The target is crossover junction endodeoxyribonuclease RuvC.

Target sequence: MLGSQTKQVILGIDPGTATMGWGVVRQEGSRLRYVQHGAITTPSGWGMPRRLDRLFAGVTELIRGYRPSAVAVEELFFNTNVTTAITVGQARGVALLAAYRAGVEVFEYTPLQVKQAITSYGRADKRQVQEMVRALLGLRSIPRPDDAADGLAIAICHAFSHRMSAATGVGKPRAMQDN

Starting minibinder sequence: MSRRERLIIHLTFIASQILDNVAESDAEKEELTRAFRRALESLDQEEFERKLEEYKIPDDFLEFLFKVLEEPVR

Modelled complex:
Amino acid sequence: MLGSQTKQVILGIDPGTATMGWGVVRQEGSRLRYVQHGAITTPSGWGMPRRLDRLFAGVTELIRGYRPSAVAVEELFFNTNVTTAITVGQARGVALLAAYRAGVEVFEYTPLQVKQAITSYGRADKRQVQEMVRALLGLRSIPRPDDAADGLAIAICHAFSHRMSAATGVGKPRAMQDN
Amino acid sequence: MSRRERLIIHLTFIASQILDNVAESDAEKEELTRAFRRALESLDQEEFERKLEEYKIPDDFLEFLFKVLEEPVR
């Protein structure tokens, strides 16, 4: 066991082309603190290459500004229409590239992992997850937009996965980097 | 470590984090967190499963926490 106080900043990303939600939390030992949340938006009138460029620049700026030690992203799940999966995949790929170019380790979580981490139930609905994000971070209201609340949820999921691994020796967060 | 044991640790993380916002002191937070974990560990498997099914987020977590703390120890 490391024995030293854990201190890290986590950037969570909920990928999307029109709206990429993000949340930043800071883990200091056993405490998880809210830092900020927001969204990167791209106009529908822009061609896809320009929208992806904006997303890349936005994630790069977030990493430069918040200096996270980890970027947490949600894994793609094919349970909706194919067009949405493709556009989410494009936005996600840009976020992964930005984190890699910045030298920040990237971690991936399924929607089920995020729900279980936030609520202890995999069957929680979106509203229940968002209310728990508010409660866990001590906020007066549910963070808006919804995509930003989801970004925070993903960041919290990473923090709890890290704490679980430290406490139990199992469930180590799985980095997407070369091993 | 069993699935139940991991879940109790996880529920304790949630409780600790939420108590950080409502407890009057760090000492009270730590005391309530430890009591919550011990209470969950004292339940038999059937009671543990029933408590989990009664759990309702987020309106219910503080009530769940205090109901668990107030359950009589056998």

All structures here, and all effects judged from their interfaces, are computed rather than measured.

The binder variant Ile9Ala + Asp44Ser is predicted to bind worse than the starting design, which remains the template for further swaps. Ile9, in the first helix, rests against target Met164, and the shorter alanine loses that hydrophobic contact. This is the likelier cause, since loop position 44 has no lasting contact with RuvC before or after.

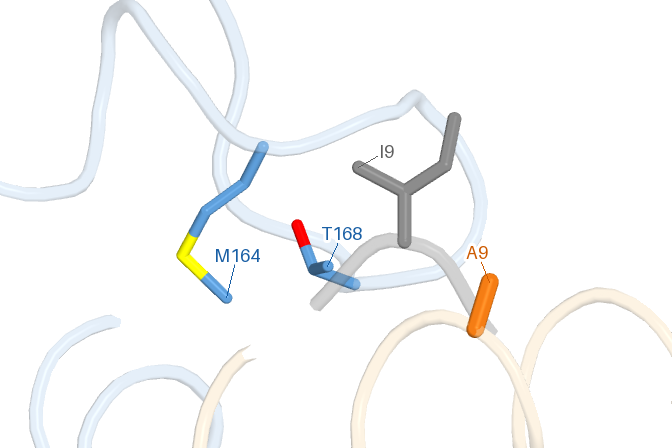
Ile9Ala, with the old side chain gray, the new one orange, and target Met164 and Thr168 blue. Dashes in these pictures mark polar contacts in a single prediction; the text counts only contacts that most of the models share.

Predicted affinity is much lower with Ile14Val + Asp26Gln + Glu53Thr. In the second helix, neutral Gln26 gives up a salt bridge to target Arg31. Ile14 only grazes RuvC, and the smaller valine no longer reaches target Thr119 or Phe160. Either loss could matter, while position 53 stays off the interface.

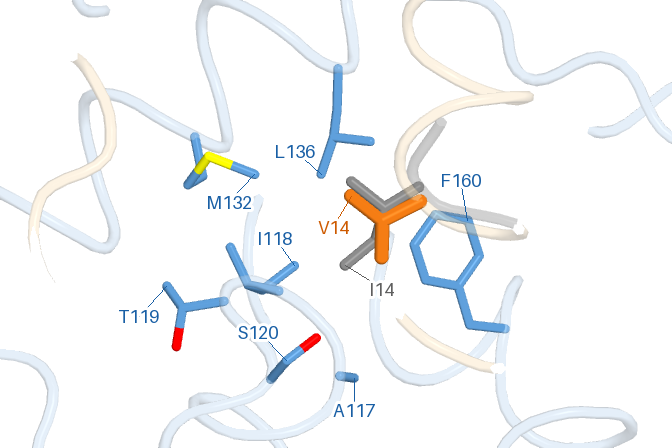
Ile14Val among target Ile118, Thr119, Met132, Leu136 and Phe160.

Pro58Ile is computed to be unfavorable. The loop proline leans on target Met132, and isoleucine keeps that contact while adding target Gln128, so the contacts do not explain the result. Proline's rigid ring may help shape the loop.

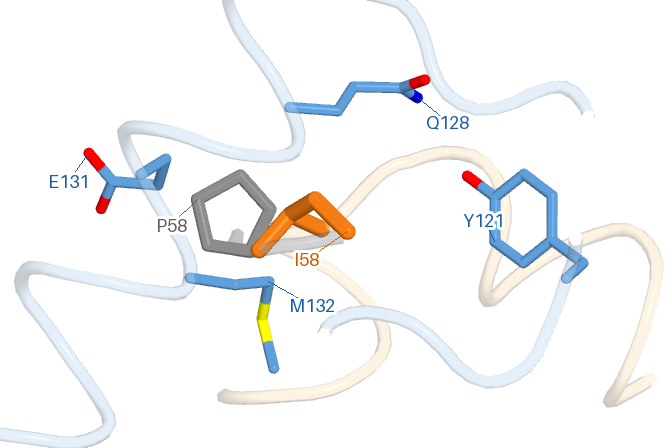
Pro58Ile with target Tyr121, Gln128, Glu131 and Met132.

Asp20Glu is predicted to bind better and becomes the template. Both acids lie against target Arg31 and form a salt bridge with it, but glutamate's extra methylene may allow an easier reach from the first helix. Elsewhere, binder Lys56 gains contact with target Tyr121.

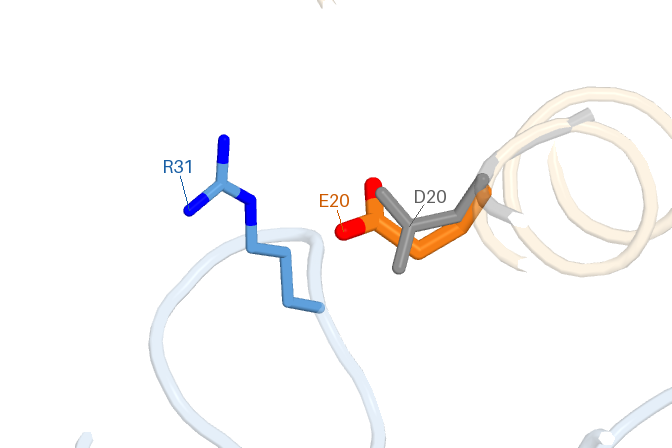
Asp20Glu beside target Arg31.

With Ile14Leu + Asn21His + Glu53Ala, predicted affinity is higher, and all three swaps enter the template. Ile14 sits firmly against only target Thr119, whereas leucine also engages target Ile118, Met132 and Leu136, suggesting a better fit to this hydrophobic patch. His21 keeps asparagine's hydrogen bond to the target backbone at Leu136, drops the one at Ala135 and adds contact with target Leu137. Position 53 remains clear of RuvC. No swap can be credited separately.

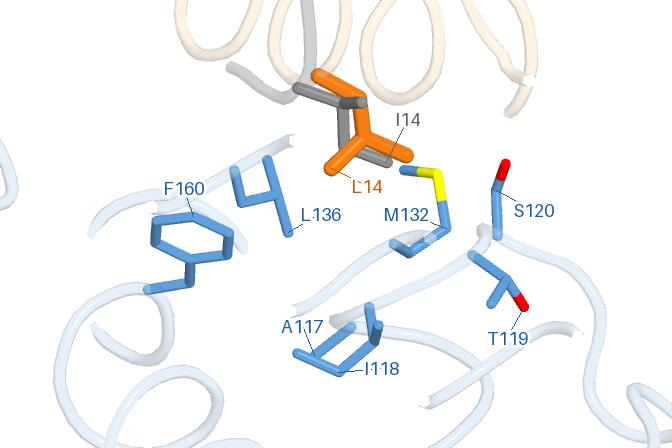
Ile14Leu among target Ile118, Thr119, Met132 and Leu136.

Glu20Gln + Asp26Lys + Tyr55Gln is predicted to bind worse. Gln20 trades the salt bridge with target Arg31 for a hydrogen bond to the backbone of target Leu32, and Lys26 loses aspartate's faint contact with that arginine. In the third helix, Gln55 lacks tyrosine's hydrogen bond to the backbone of target Thr119, although it meets target Tyr121 and Gln128. The new contacts apparently do not repay the losses.

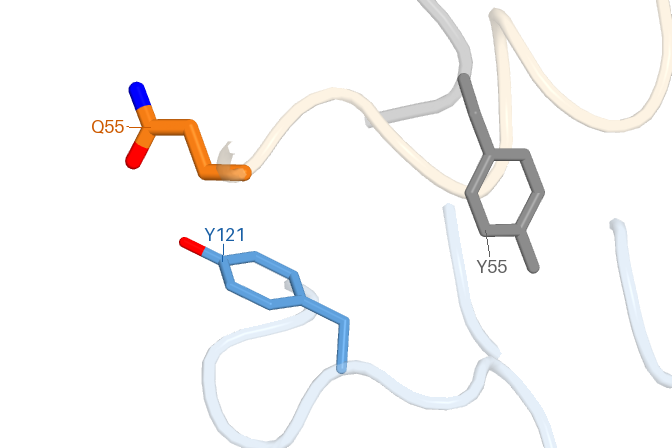
Tyr55Gln near target Tyr121, with the old binder laid onto the new pose.

Gln17Met + Pro58Ile + Asp59Arg is computed to be unfavorable. Met17 adds hydrophobic contact with target Leu32 but forfeits glutamine's hydrogen bond to the backbone of target Ser30. Ile58 gains contact with target Thr119, Gln128 and Met132, while binder Tyr55 loses its bond to that threonine. Arg59 makes no stable contact. The missing hydrogen bonds may contribute, as may Pro58Ile, which is also unfavorable alone.

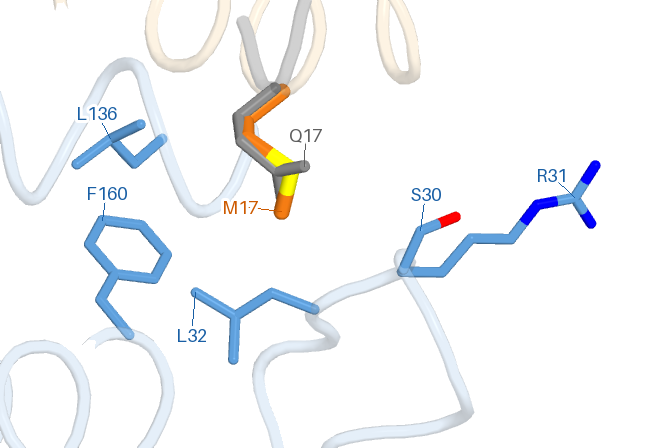
Gln17Met with target Ser30, Leu32, Leu136 and Phe160.

For His10Asn + Leu14Gln, predicted affinity is far lower. Asn10 gains a hydrogen bond to target Ser120 but loses histidine's contacts with target Ala117 and Thr168. Gln14 forms hydrogen bonds to target Ala117, Ile118 and Ser120, yet lacks leucine's close fit against target Ile118 and Thr119. Burying polar amides probably costs more than their bonds return.

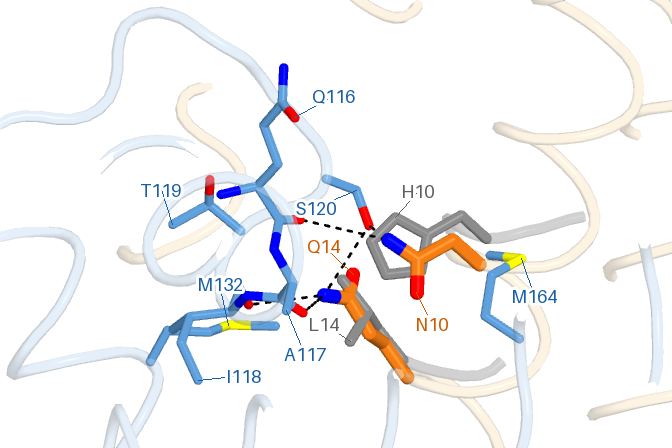
His10Asn + Leu14Gln with target Gln116, Ala117, Ile118, Ser120 and Met132.

Asp59Gly + Phe61Pro is computed to be favorable, and the pair is carried forward. At the start of the fourth helix, Phe61 contacts target Met132, whereas proline also nestles against target Glu131 and Ala135. Gly59 removes a negative charge near that glutamate, and binder Asp60 gains a salt bridge to target Arg134. A flexible glycine and a constrained proline may together reposition the loop.

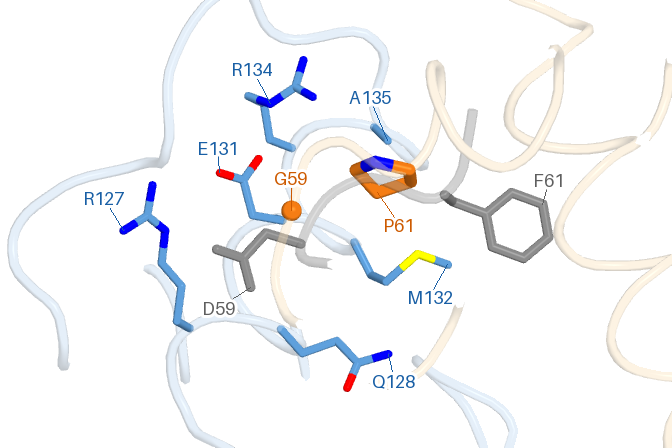
Asp59Gly + Phe61Pro with target Glu131, Met132, Arg134 and Ala135.

His10Tyr + Pro61Thr is predicted to bind far worse. The variant cannot be placed reliably on RuvC, so its contacts are unknown. In the template, His10 hydrogen-bonds to target Ser120 and the backbone of target Ala117. Tyrosine may be too large there, and threonine may undo the shape that Pro61 provides.

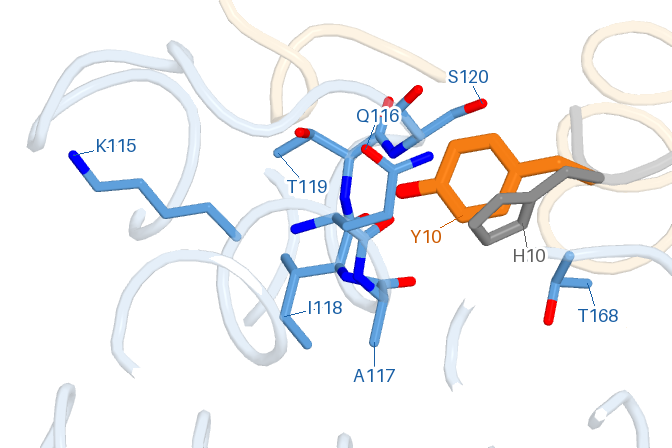
His10Tyr laid onto the template's pose, near target Ala117, Ser120 and Thr168.

Phe13Trp + Ile18Ser + Lys56Thr gives much lower predicted affinity. The binder shifts, with Trp13 reaching target Leu32 and Ile156 but leaving target Met164. Ser18 only skims RuvC, where isoleucine covers target Met132, Ala135 and Leu136, and Thr56 loses target Tyr121. Extra bulk at one point on the first helix and lost hydrophobic surface at another plausibly unseat it.

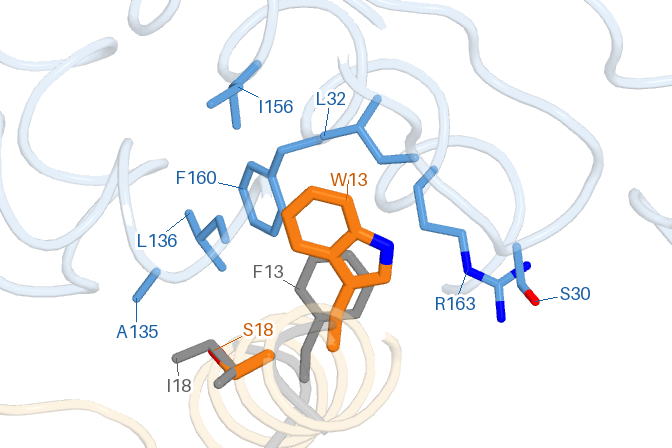
Phe13Trp + Ile18Ser with target Leu32, Ala135, Leu136, Ile156 and Phe160.

Gln17Lys + Leu62Trp is computed to be strongly unfavorable. No trustworthy bound arrangement emerges, so explanations are tentative. Lysine would put a charge where Gln17 lies against the hydrophobic target residues Leu136 and Phe160, and tryptophan could crowd the spot where Leu62 meets target Ala135.

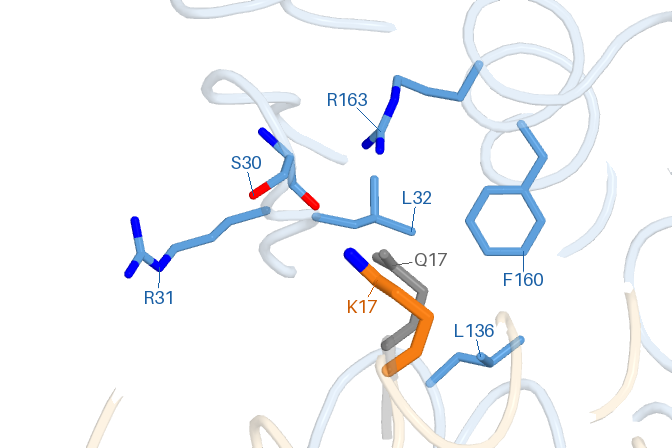
Gln17Lys laid onto the template's pose, near target Ser30, Arg31, Leu136 and Phe160.

His10Asn + Leu14Trp + Lys29Ser is predicted to bind worse. Of histidine's contacts, Asn10 retains only the hydrogen bond to target Ser120. Trp14 covers much of leucine's patch and bonds to the target backbone at Ala117 and Ile118, but misses target Phe160. Ser29 loses a marginal contact with target Ser30. Both variants carrying Asn10 fare poorly, which suggests that the histidine ring matters, although both also alter position 14.

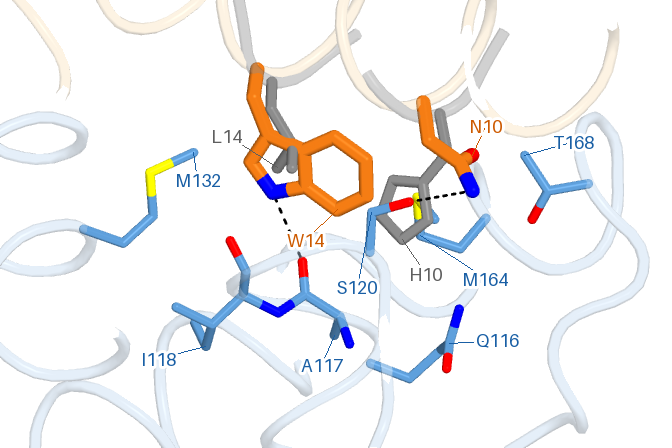
His10Asn + Leu14Trp with target Ala117, Ile118, Ser120 and Met132.

Predicted affinity is far lower for Ile18Tyr + Gly59His. Tyr18 keeps contact with target Ala135 but loses target Met132 and Leu136, and binder Leu14 also parts from that methionine. His59, like glycine, merely brushes target Glu131. A poorly fitting aromatic ring at position 18 is the likelier explanation, though the loop may also miss glycine's flexibility.

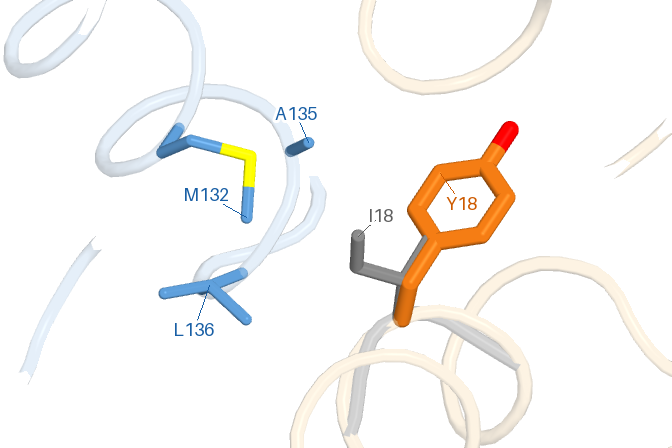
Ile18Tyr with target Met132, Ala135 and Leu136.

Leu7Thr + Glu20Tyr + Asp26Glu is computed to be highly unfavorable. Its position on RuvC is too uncertain to assign contacts. In the template, Leu7 lightly touches target Ser120, while Glu20 and Asp26 both form salt bridges with target Arg31. Tyrosine cannot supply that charge pairing, making Glu20Tyr a plausible cause.

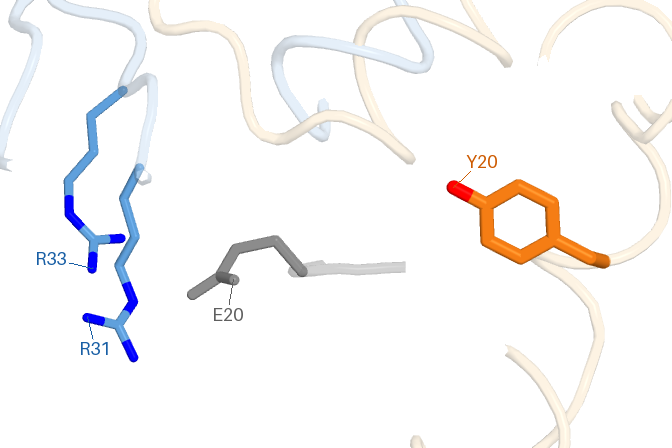
Glu20Tyr laid onto the template's pose, near target Arg31 and Arg33.

The best design is the template carrying Ile14Leu + Asp20Glu + Asn21His + Glu53Ala + Asp59Gly + Phe61Pro. It is predicted to bind far better than the starting design, with a confidently modelled interface.

Final minibinder sequence: MSRRERLIIHLTFLASQILEHVAESDAEKEELTRAFRRALESLDQEEFERKLAEYKIPGDPLEFLFKVLEEPVR

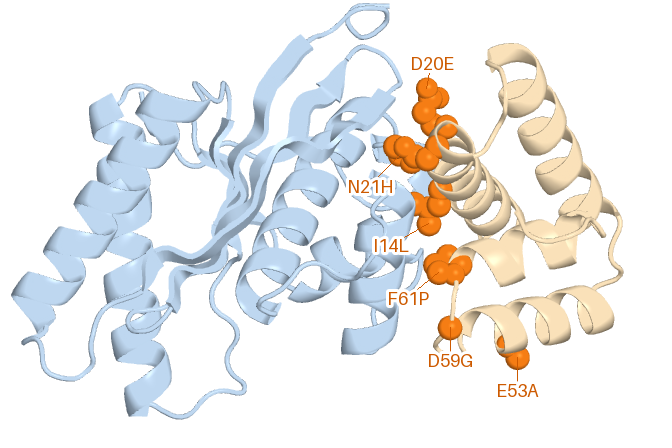
The final complex, with RuvC pale blue, the binder pale orange and side chains that differ from the start as orange spheres.

Against RuvC, the predictions favor a first helix with closely fitting hydrophobic side chains: Phe13 against target Phe160, Arg163 and Met164, and Leu14 and Ile18 over target Met132 and Leu136. Around these they favor side chains that both pack and hydrogen-bond to the target backbone, as binder His10, Gln17 and His21 do. Acids suit the approach to target Arg31, with glutamate preferred at binder position 20 and aspartate retained at 26.

Further along the binder, the favored arrangement has Tyr55 bonding to target Thr119, Lys56 on target Tyr121, and Gly59 and Pro61 flanking Asp60, which pairs with target Arg134. Predicted affinity is lower when isoleucine replaces Pro58. On the less direct evidence of combined swaps, the predictions also disfavor removing the acids at 20 and 26, replacing His10 or Gln17, putting small or polar side chains at 14 or 18, and introducing bulkier aromatic rings along the first helix's binding face.